Scientist: How does a helical binder grip a sheet where greasy side chains lie among charged ones? That is the problem posed by this target, a lipocalin-like domain-containing protein from Bradyrhizobium.

The target sequence is MAFPVNADPAVAEEAGQWFGRAVLVTLSNKSVKLENRADHTVSVTEYDGAVFNADGKPFLDKARYQVVDLTDAGTSSGGYKTFTEADGSKVFAKYVLKDAKLPELRGTFEFIGGTGKYAGITGRGDYHVVLISDTALWDELRGEYKIPGTVGRSRPDPAR

The starting 84-residue minibinder is MTYDEILETFKEIADSHKKKGPLVDESFEEVKNFLIKYANDLNHPELIRFKMDAFYYFAKLYKKNSKYILKFIFVLVEVYESYQ

A model of the two together, with the target as the first chain:
């Protein structure tokens, strides 16, 4: 039984710090009121926008930035971020709200996957939103990322 | 032009378009061409700050028109792409 190891031109592992500055606008909001307590709403909100890194570093700079927010008022708030670079490569994150002192919202995010040149990405960070209006916001993202090299990802581990 | 001069001129252009009524593609092209013309007068930290300030103004001016705000976001992306 032959086990060819891909003769990989090793793609260097990449890691770094990210300081994204972003703008978003609300595209849609759907809310449902529940009668089991006062002010109980469940909502889904979609946002769209772009990232302009504060330091000009290339990671997710100029990326299209899309958000789906999921809020169960009084219980939980969080959602998912999708970043798309011009070459079509994507990064996905999950975020959780930690503190709301309107108009400021603060929380954490974790990268949960990527495509293209971001396959295998991991990382985490903090976000800081400032609500500008009912429809628009600024978002600052500070974190770290790691993109593994191709050697460890391109060959399944034969767990036997 | 200085940072403040560019920002104030942008606001005047945006206000003028607001007074004319609904935005058309030519409105966004005029704003884009102005910003591209003067983006190189700003260093990179100033350009990033300018885009946030310009977004703030535009988003307040058109707060009920999410489609206009989204198109303006993509104008800012094109301006940023032209900077280098």
């Amino acid at each position: 039984m032959a086990f060819p190891v891909n003769a990989d031109p090793a793609v260097a592992e990449e890691a770094g710090q990210w300081f994204g500055r972003a703008v978003l606008v609300t595209l849609s909001n759907k809310s449902v009121k529940l009668e089991n307590r006062a002010d109980h709403t469940v909502s889904v909100t979609e946002y769209d926008g772009a990232v302009f890194n504060a330091d000009g570093k290339p990671f997710l700079d100029k990326a299209r930035y899309q958000v789906v927010d999921l809020t169960d008022a009084g219980t939980s708030s969080g959602g998912y971020k999708t970043f798309t670079e011009a070459d079509g490569s994507k990064v996905f994150a999950k975020y959780v709200l930690k503190d709301a002192k309107l108009p400021e919202l603060r929380g954490t995010f974790e990268f949960i996957g990527g495509t293209g040149k971001y396959a295998g990405i991991t990382g985490r960070g903090d976000y800081h939103v400032v609500l500008i209006s009912d429809t628009a916001l600024w978002d600052e993202l500070r974190g770290e990322y790691k993109i593994p090299g191709t050697v460890g990802r391109s060959r399944p581990d034969p767990a036997r | 032009m200085t940072y403040d001069e560019i920002l104030e001129t942008f606001k005047e252009i945006a206000d003028s378009h607001k007074k004319k009524g609904p935005l058309v593609d030519e409105s966004f092209e005029e704003v884009k061409n102005f910003l591209i013309k003067y983006a190189n007068d700003l260093n990179h930290p100033e350009l990033i700050r300018f885009k946030m300030d310009a977004f703030y103004y535009f988003a307040k001016l058109y707060k009920k028109n999410s489609k206009y705000i989204l198109k303006f976001i993509f104008v800012l992306v094109e301006v940023y792409e032209s900077y280098q």

Colleague: It has to cover the greasy parts without stranding a charge away from water. All structures and binding changes here are computed, not measured. Each round edits the binder's best version so far, the parent.

Scientist: Take phenylalanine 55 to serine with phenylalanine 74 to valine. Phe55, in helix 3, rests on target Val23, Ile132, Ala136 and Trp138; Phe74, in helix 4, grazes target Arg64. Is the pair beneficial?

Colleague: No, it is predicted to be highly detrimental. No reliable binding arrangement emerges. Losing Phe55's broad hydrophobic contact may be responsible, though the edits aren't separated.

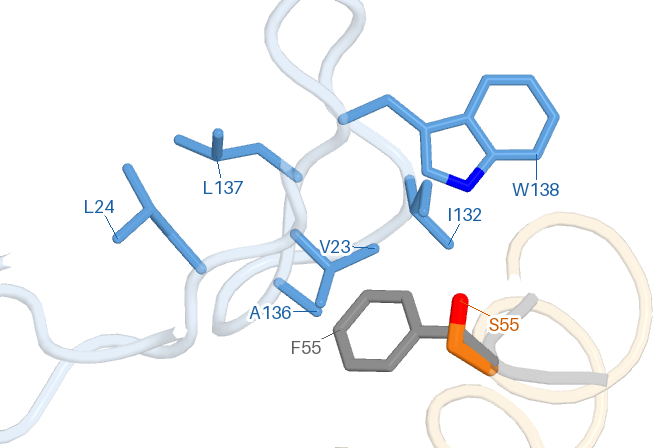
Phenylalanine 55 to serine is overlaid on the parent's pose near target Val23 and Trp138, with the old side chain gray, the new orange and target residues blue. These views use one predicted model apiece and draw its polar contacts as dashes; only those that persist from model to model count as bonds in the text.

Scientist: Should alanine 59 to serine bind worse than the parent? Ala59, in helix 3, just brushes target Ser133 and Ala136.

Colleague: No, it is predicted to bind better, and becomes the parent. Ser59 also brushes target Ile132, while binder Phe55 leaves target Trp138. These contacts don't explain the gain.

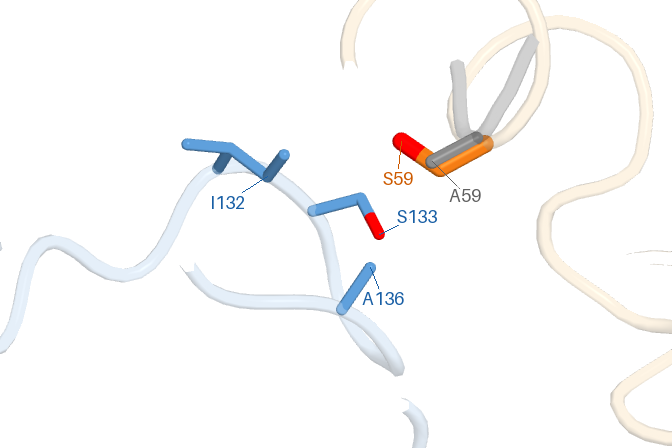
Alanine 59 to serine is shown beside target Ile132, Ser133 and Ala136.

Scientist: Is arginine 49 to aspartate with lysine 51 to isoleucine likely to strengthen binding? Both sit in helix 3, Arg49 without a steady partner and Lys51 against target Phe52.

Colleague: No, predicted binding is far weaker, with no dependable placement. Lysine's long, flexible chain may suit that ring better, but either edit could contribute.

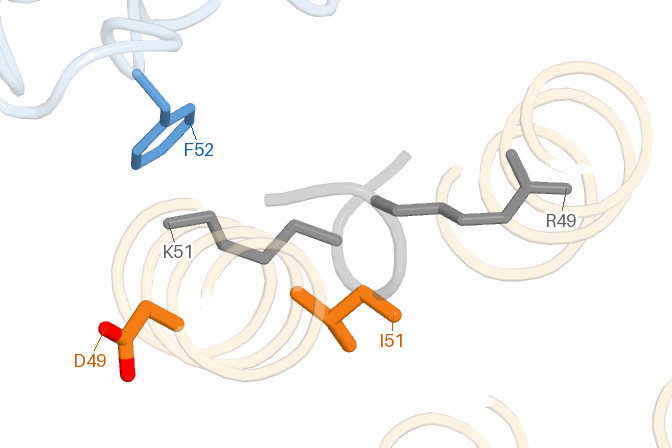
Arginine 49 to aspartate and lysine 51 to isoleucine appear with target Phe52.

Scientist: Can phenylalanine 55 to valine be regarded as beneficial? The ring currently covers target Val23, Ile132 and Ala136.

Colleague: No, the modelled harm is large. Val55 reaches only target Val23, and target Trp138 loses its hydrogen bond with binder Met52 and its packing with binder Tyr56. Valine seems too short to span the patch.

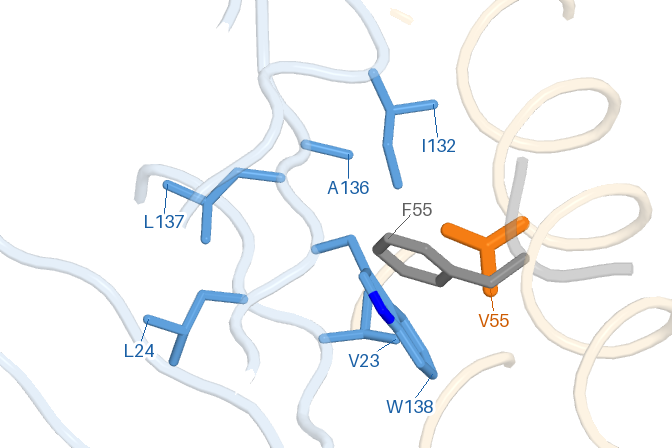
Phenylalanine 55 to valine is shown near target Val23, Ile132 and Ala136.

Scientist: Should methionine 52 to tryptophan with isoleucine 73 to glutamate bind worse? Met52, in helix 3, touches target Arg21, Ala22, Val23 and Trp138, with a backbone hydrogen bond to the last. Ile73, in helix 4, covers target Val23, Val25, Gly49 and Ala50.

Colleague: Yes, far worse in the prediction, which finds no convincing fit. Crowding by tryptophan or burial of glutamate's charge could each explain it.

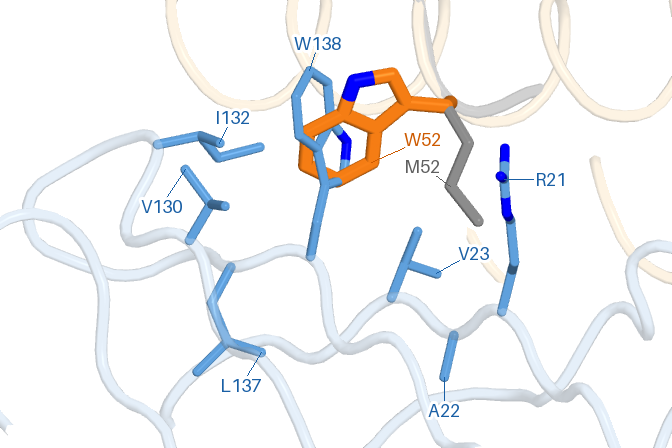
Methionine 52 to tryptophan is overlaid on the parent's pose near target Arg21, Val23 and Trp138.

Scientist: Is isoleucine 73 to valine, over those same four target residues, likely to strengthen binding?

Colleague: No, it is predicted to be about neutral, so the parent stays. Val73 loses target Val25, but binder Phe55 picks it up, perhaps compensating.

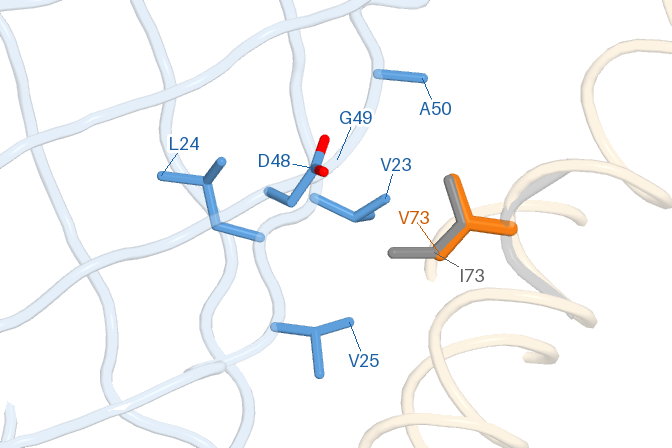
Isoleucine 73 to valine appears with target Val23, Val25, Gly49 and Ala50.

Scientist: Does isoleucine 69 to tyrosine benefit engagement? Ile69, in helix 4, leans on target Val25.

Colleague: No, it is computed to be very detrimental, and the binder cannot be placed with confidence. The larger ring probably lacks room.

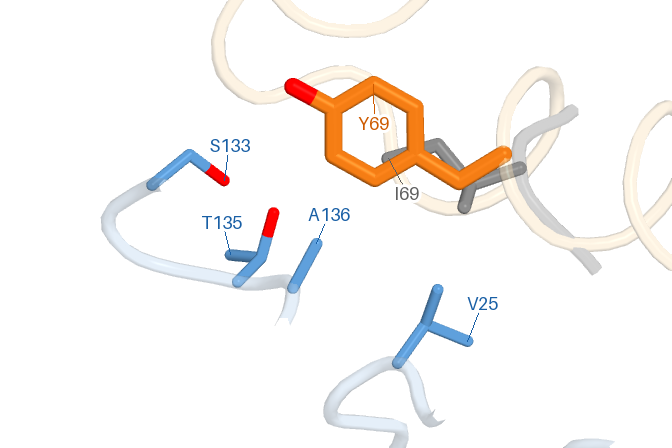
Isoleucine 69 to tyrosine is shown near target Val25, Thr135 and Ala136.

Scientist: Should arginine 49 to aspartate with phenylalanine 74 to lysine bind worse? Arg49 still has no steady partner, and Phe74 now lies against target Arg64.

Colleague: No, it is expected to bind better, and both edits join Ser59 in the parent. Asp49 forms a salt bridge with target Arg21, Lys74 makes no lasting contact, and binder Ile73 leaves target Ala50. Replacing a like charge with an opposite one plausibly helps, though Asp49 is not isolated and did not rescue the earlier Ile51 variant.

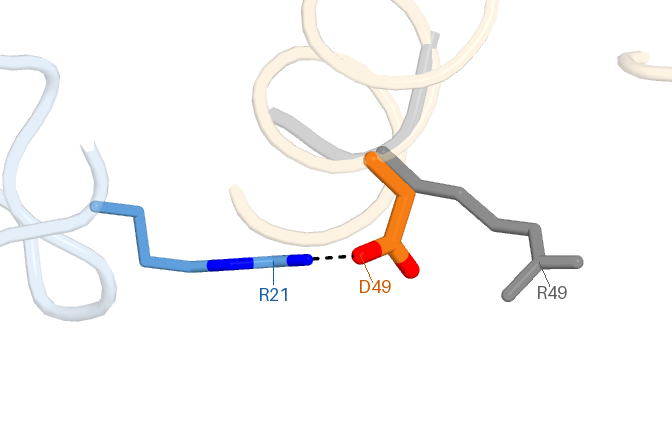
Arginine 49 to aspartate appears with target Arg21.

Scientist: Is serine 59 to tyrosine likely to strengthen binding? Ser59 lightly touches target Ile132, Ser133 and Ala136.

Colleague: No, predicted binding falls sharply, leaving no trustworthy arrangement. Since alanine and serine both fit, the space probably admits only small residues.

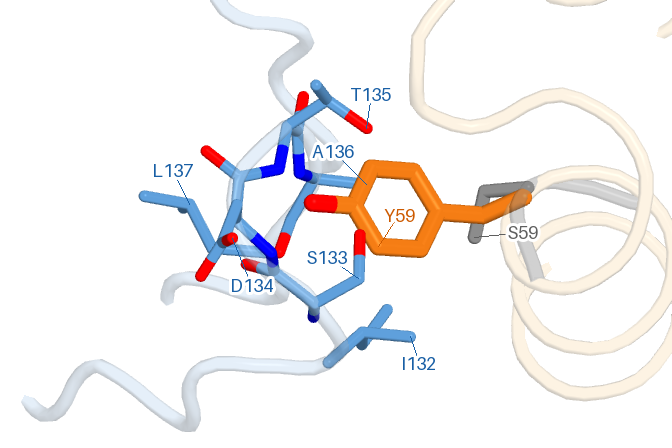
Serine 59 to tyrosine is overlaid on the parent's pose near target Ile132, Ser133 and Ala136.

Scientist: Can histidine 44 to glycine count as beneficial? His44, in helix 3, meets Asp55 in a target loop.

Colleague: No, it is predicted to be detrimental. Gly44 has no steady contact, and binder Ile48 trades target Arg21 and Phe52 for Ala54. Removing the side chain may loosen this end of the helix.

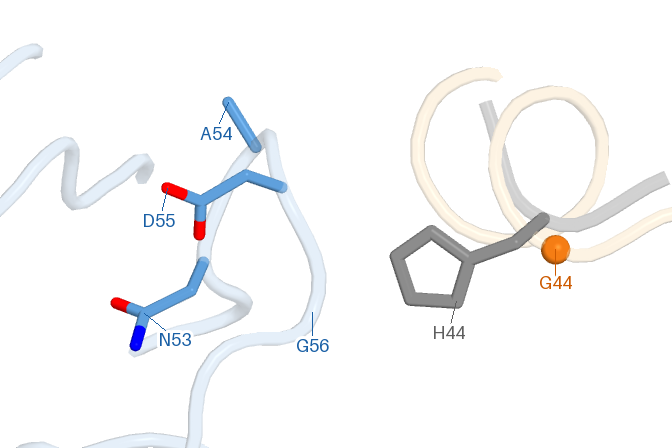
Histidine 44 to glycine is shown beside target Ala54, Asp55 and Gly56.

Scientist: Should serine 66 to alanine with isoleucine 69 to histidine bind worse? In helix 4, Ser66 hydrogen-bonds to target Thr26's backbone, and Ile69 touches target Val25.

Colleague: Yes, much worse, as modelled. His69 keeps its contact, but Ala66 loses the bond, and binder Lys63 loses its own to target Thr135. Both the missing hydroxyl and a polar ring against valine may hurt.

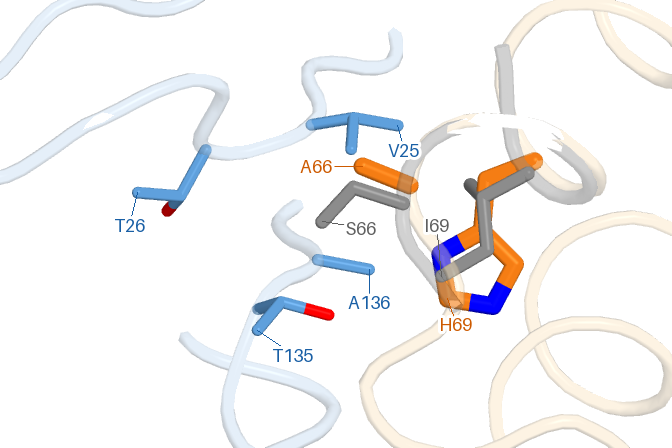
Serine 66 to alanine and isoleucine 69 to histidine appear with target Val25 and Thr26.

Scientist: Is phenylalanine 55 to tryptophan with isoleucine 73 to valine likely to strengthen binding? Phe55 contacts target Val23, Ile132 and Ala136; Ile73 contacts target Val23, Val25 and Gly49.

Colleague: No, it greatly weakens predicted binding. Trp55 touches more of the sheet and hydrogen-bonds to target Leu137's backbone, yet binder Met52 loses target Arg21 and its bond to target Trp138. Val73 alone was neutral in an earlier parent, so tryptophan's bulk is the likelier cause.

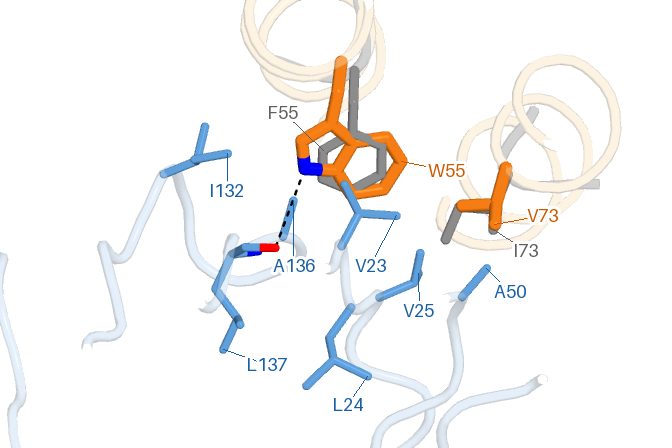
Phenylalanine 55 to tryptophan and isoleucine 73 to valine appear with target Val23, Val25 and Leu137.

Scientist: Is lysine 60 to isoleucine with lysine 63 to threonine beneficial? Lys60, in helix 3, lies on target Ile132; Lys63, in a loop, makes a backbone hydrogen bond to target Thr135.

Colleague: No, the computed penalty is large. Thr63 keeps that bond, but Ile60 only grazes its partner. Binder Met52 loses its hydrogen bond, and binder Leu76 leaves target Phe52. Lys60's reach may matter, though this round cannot apportion blame.

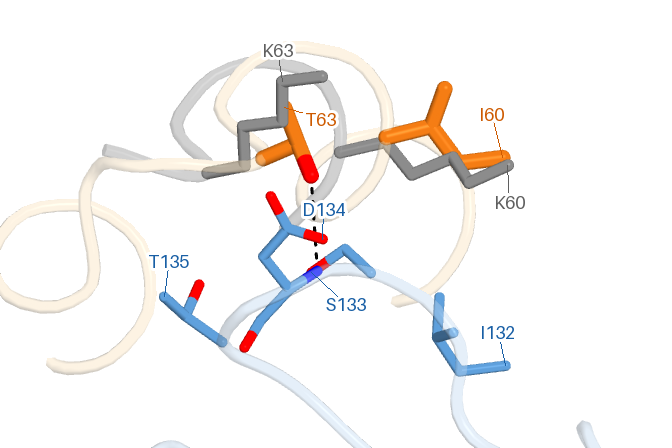
Lysine 60 to isoleucine and lysine 63 to threonine appear with target Ile132 and Thr135.

Scientist: Should isoleucine 73 to leucine bind worse? Ile73 still covers target Val23, Val25 and Gly49.

Colleague: Yes, far worse by prediction. Leu73 swaps target Val25 for Phe52, which binder Tyr80 loses, while binder His44 gains hydrogen bonds. Valine also gave up Val25 without harm, so the branching near the backbone that it shares with isoleucine may be what counts.

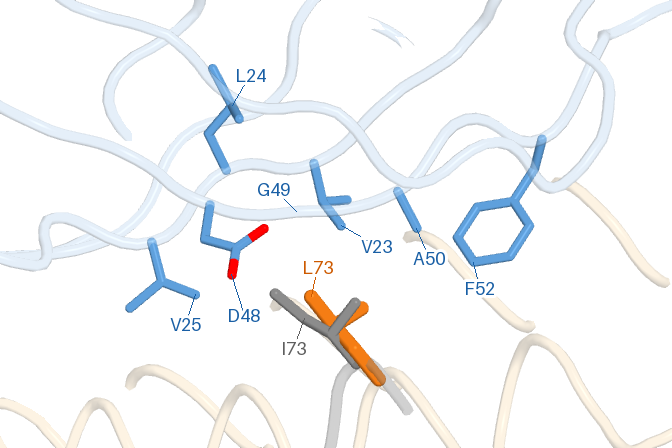
Isoleucine 73 to leucine is shown near target Val23, Val25 and Phe52.

Scientist: Is serine 66 to aspartate with leucine 70 to phenylalanine likely to strengthen binding? Ser66 bonds to target Thr26's backbone; Leu70, one turn along, touches target Val25 and Asp48.

Colleague: No, predicted binding weakens. Phe70 keeps both contacts, but Asp66 loses the hydrogen bond, and binder Lys63 loses its own. That echoes the Ala66 round and suggests the hydroxyl matters, though neither round isolates it.

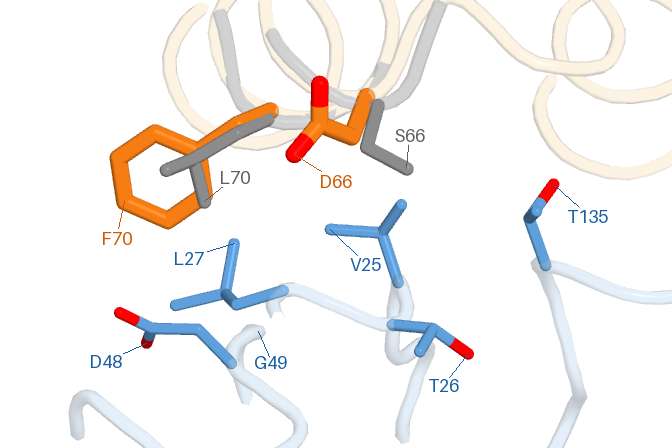
Serine 66 to aspartate and leucine 70 to phenylalanine appear with target Val25, Thr26 and Asp48.

Scientist: Can isoleucine 48 to arginine with lysine 51 to glycine be considered beneficial? Both helix 3 residues touch target Phe52, and Ile48 also meets target Arg21.

Colleague: No, it is modelled as detrimental. Arg48 forms a salt bridge with target Asp61, but neither position now covers target Phe52. The lost packing, or glycine's flexibility, may outweigh the new charge pair.

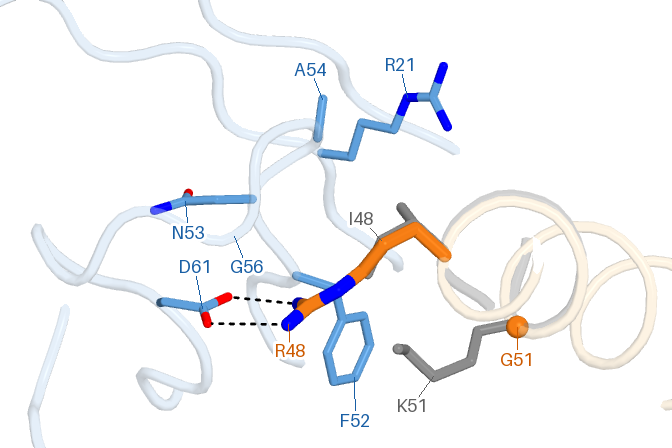
Isoleucine 48 to arginine and lysine 51 to glycine appear with target Arg21, Phe52 and Asp61.

Scientist: Which design ranks highest overall?

Colleague: The one carrying arginine 49 to aspartate, alanine 59 to serine and phenylalanine 74 to lysine. It is predicted to bind far better than the start, with a confidently modelled interface.

Its sequence is MTYDEILETFKEIADSHKKKGPLVDESFEEVKNFLIKYANDLNHPELIDFKMDAFYYFSKLYKKNSKYILKFIKVLVEVYESYQ

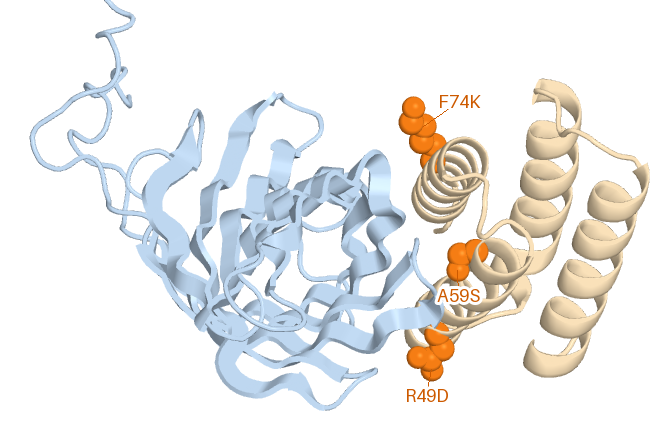
The final complex shows the target in pale blue and the binder in pale orange, with side chains differing from the start as orange spheres.

Scientist: So what does this target want from a binder?

Colleague: The predictions favor closely fitted hydrophobic side chains over target Val23, Val25, Ile132 and Trp138: the binder's Met52, Phe55, Tyr56, Ile69 and Leu70, with isoleucine or valine at 73. Binder Ile48, Lys51, Leu76, Val77 and Tyr80 surround target Phe52.

Around that core, they favor a binder with His44, a small Ser59 and, on the evidence of paired edits, a long Lys60, Ser66 bonding to the target's backbone and Asp49 facing target Arg21. They disfavor large rings at binder positions 59 and 69, resizing Phe55, leucine at 73 and glycine at helical contacts. Extra contacts seem not to repay disturbing the existing fit.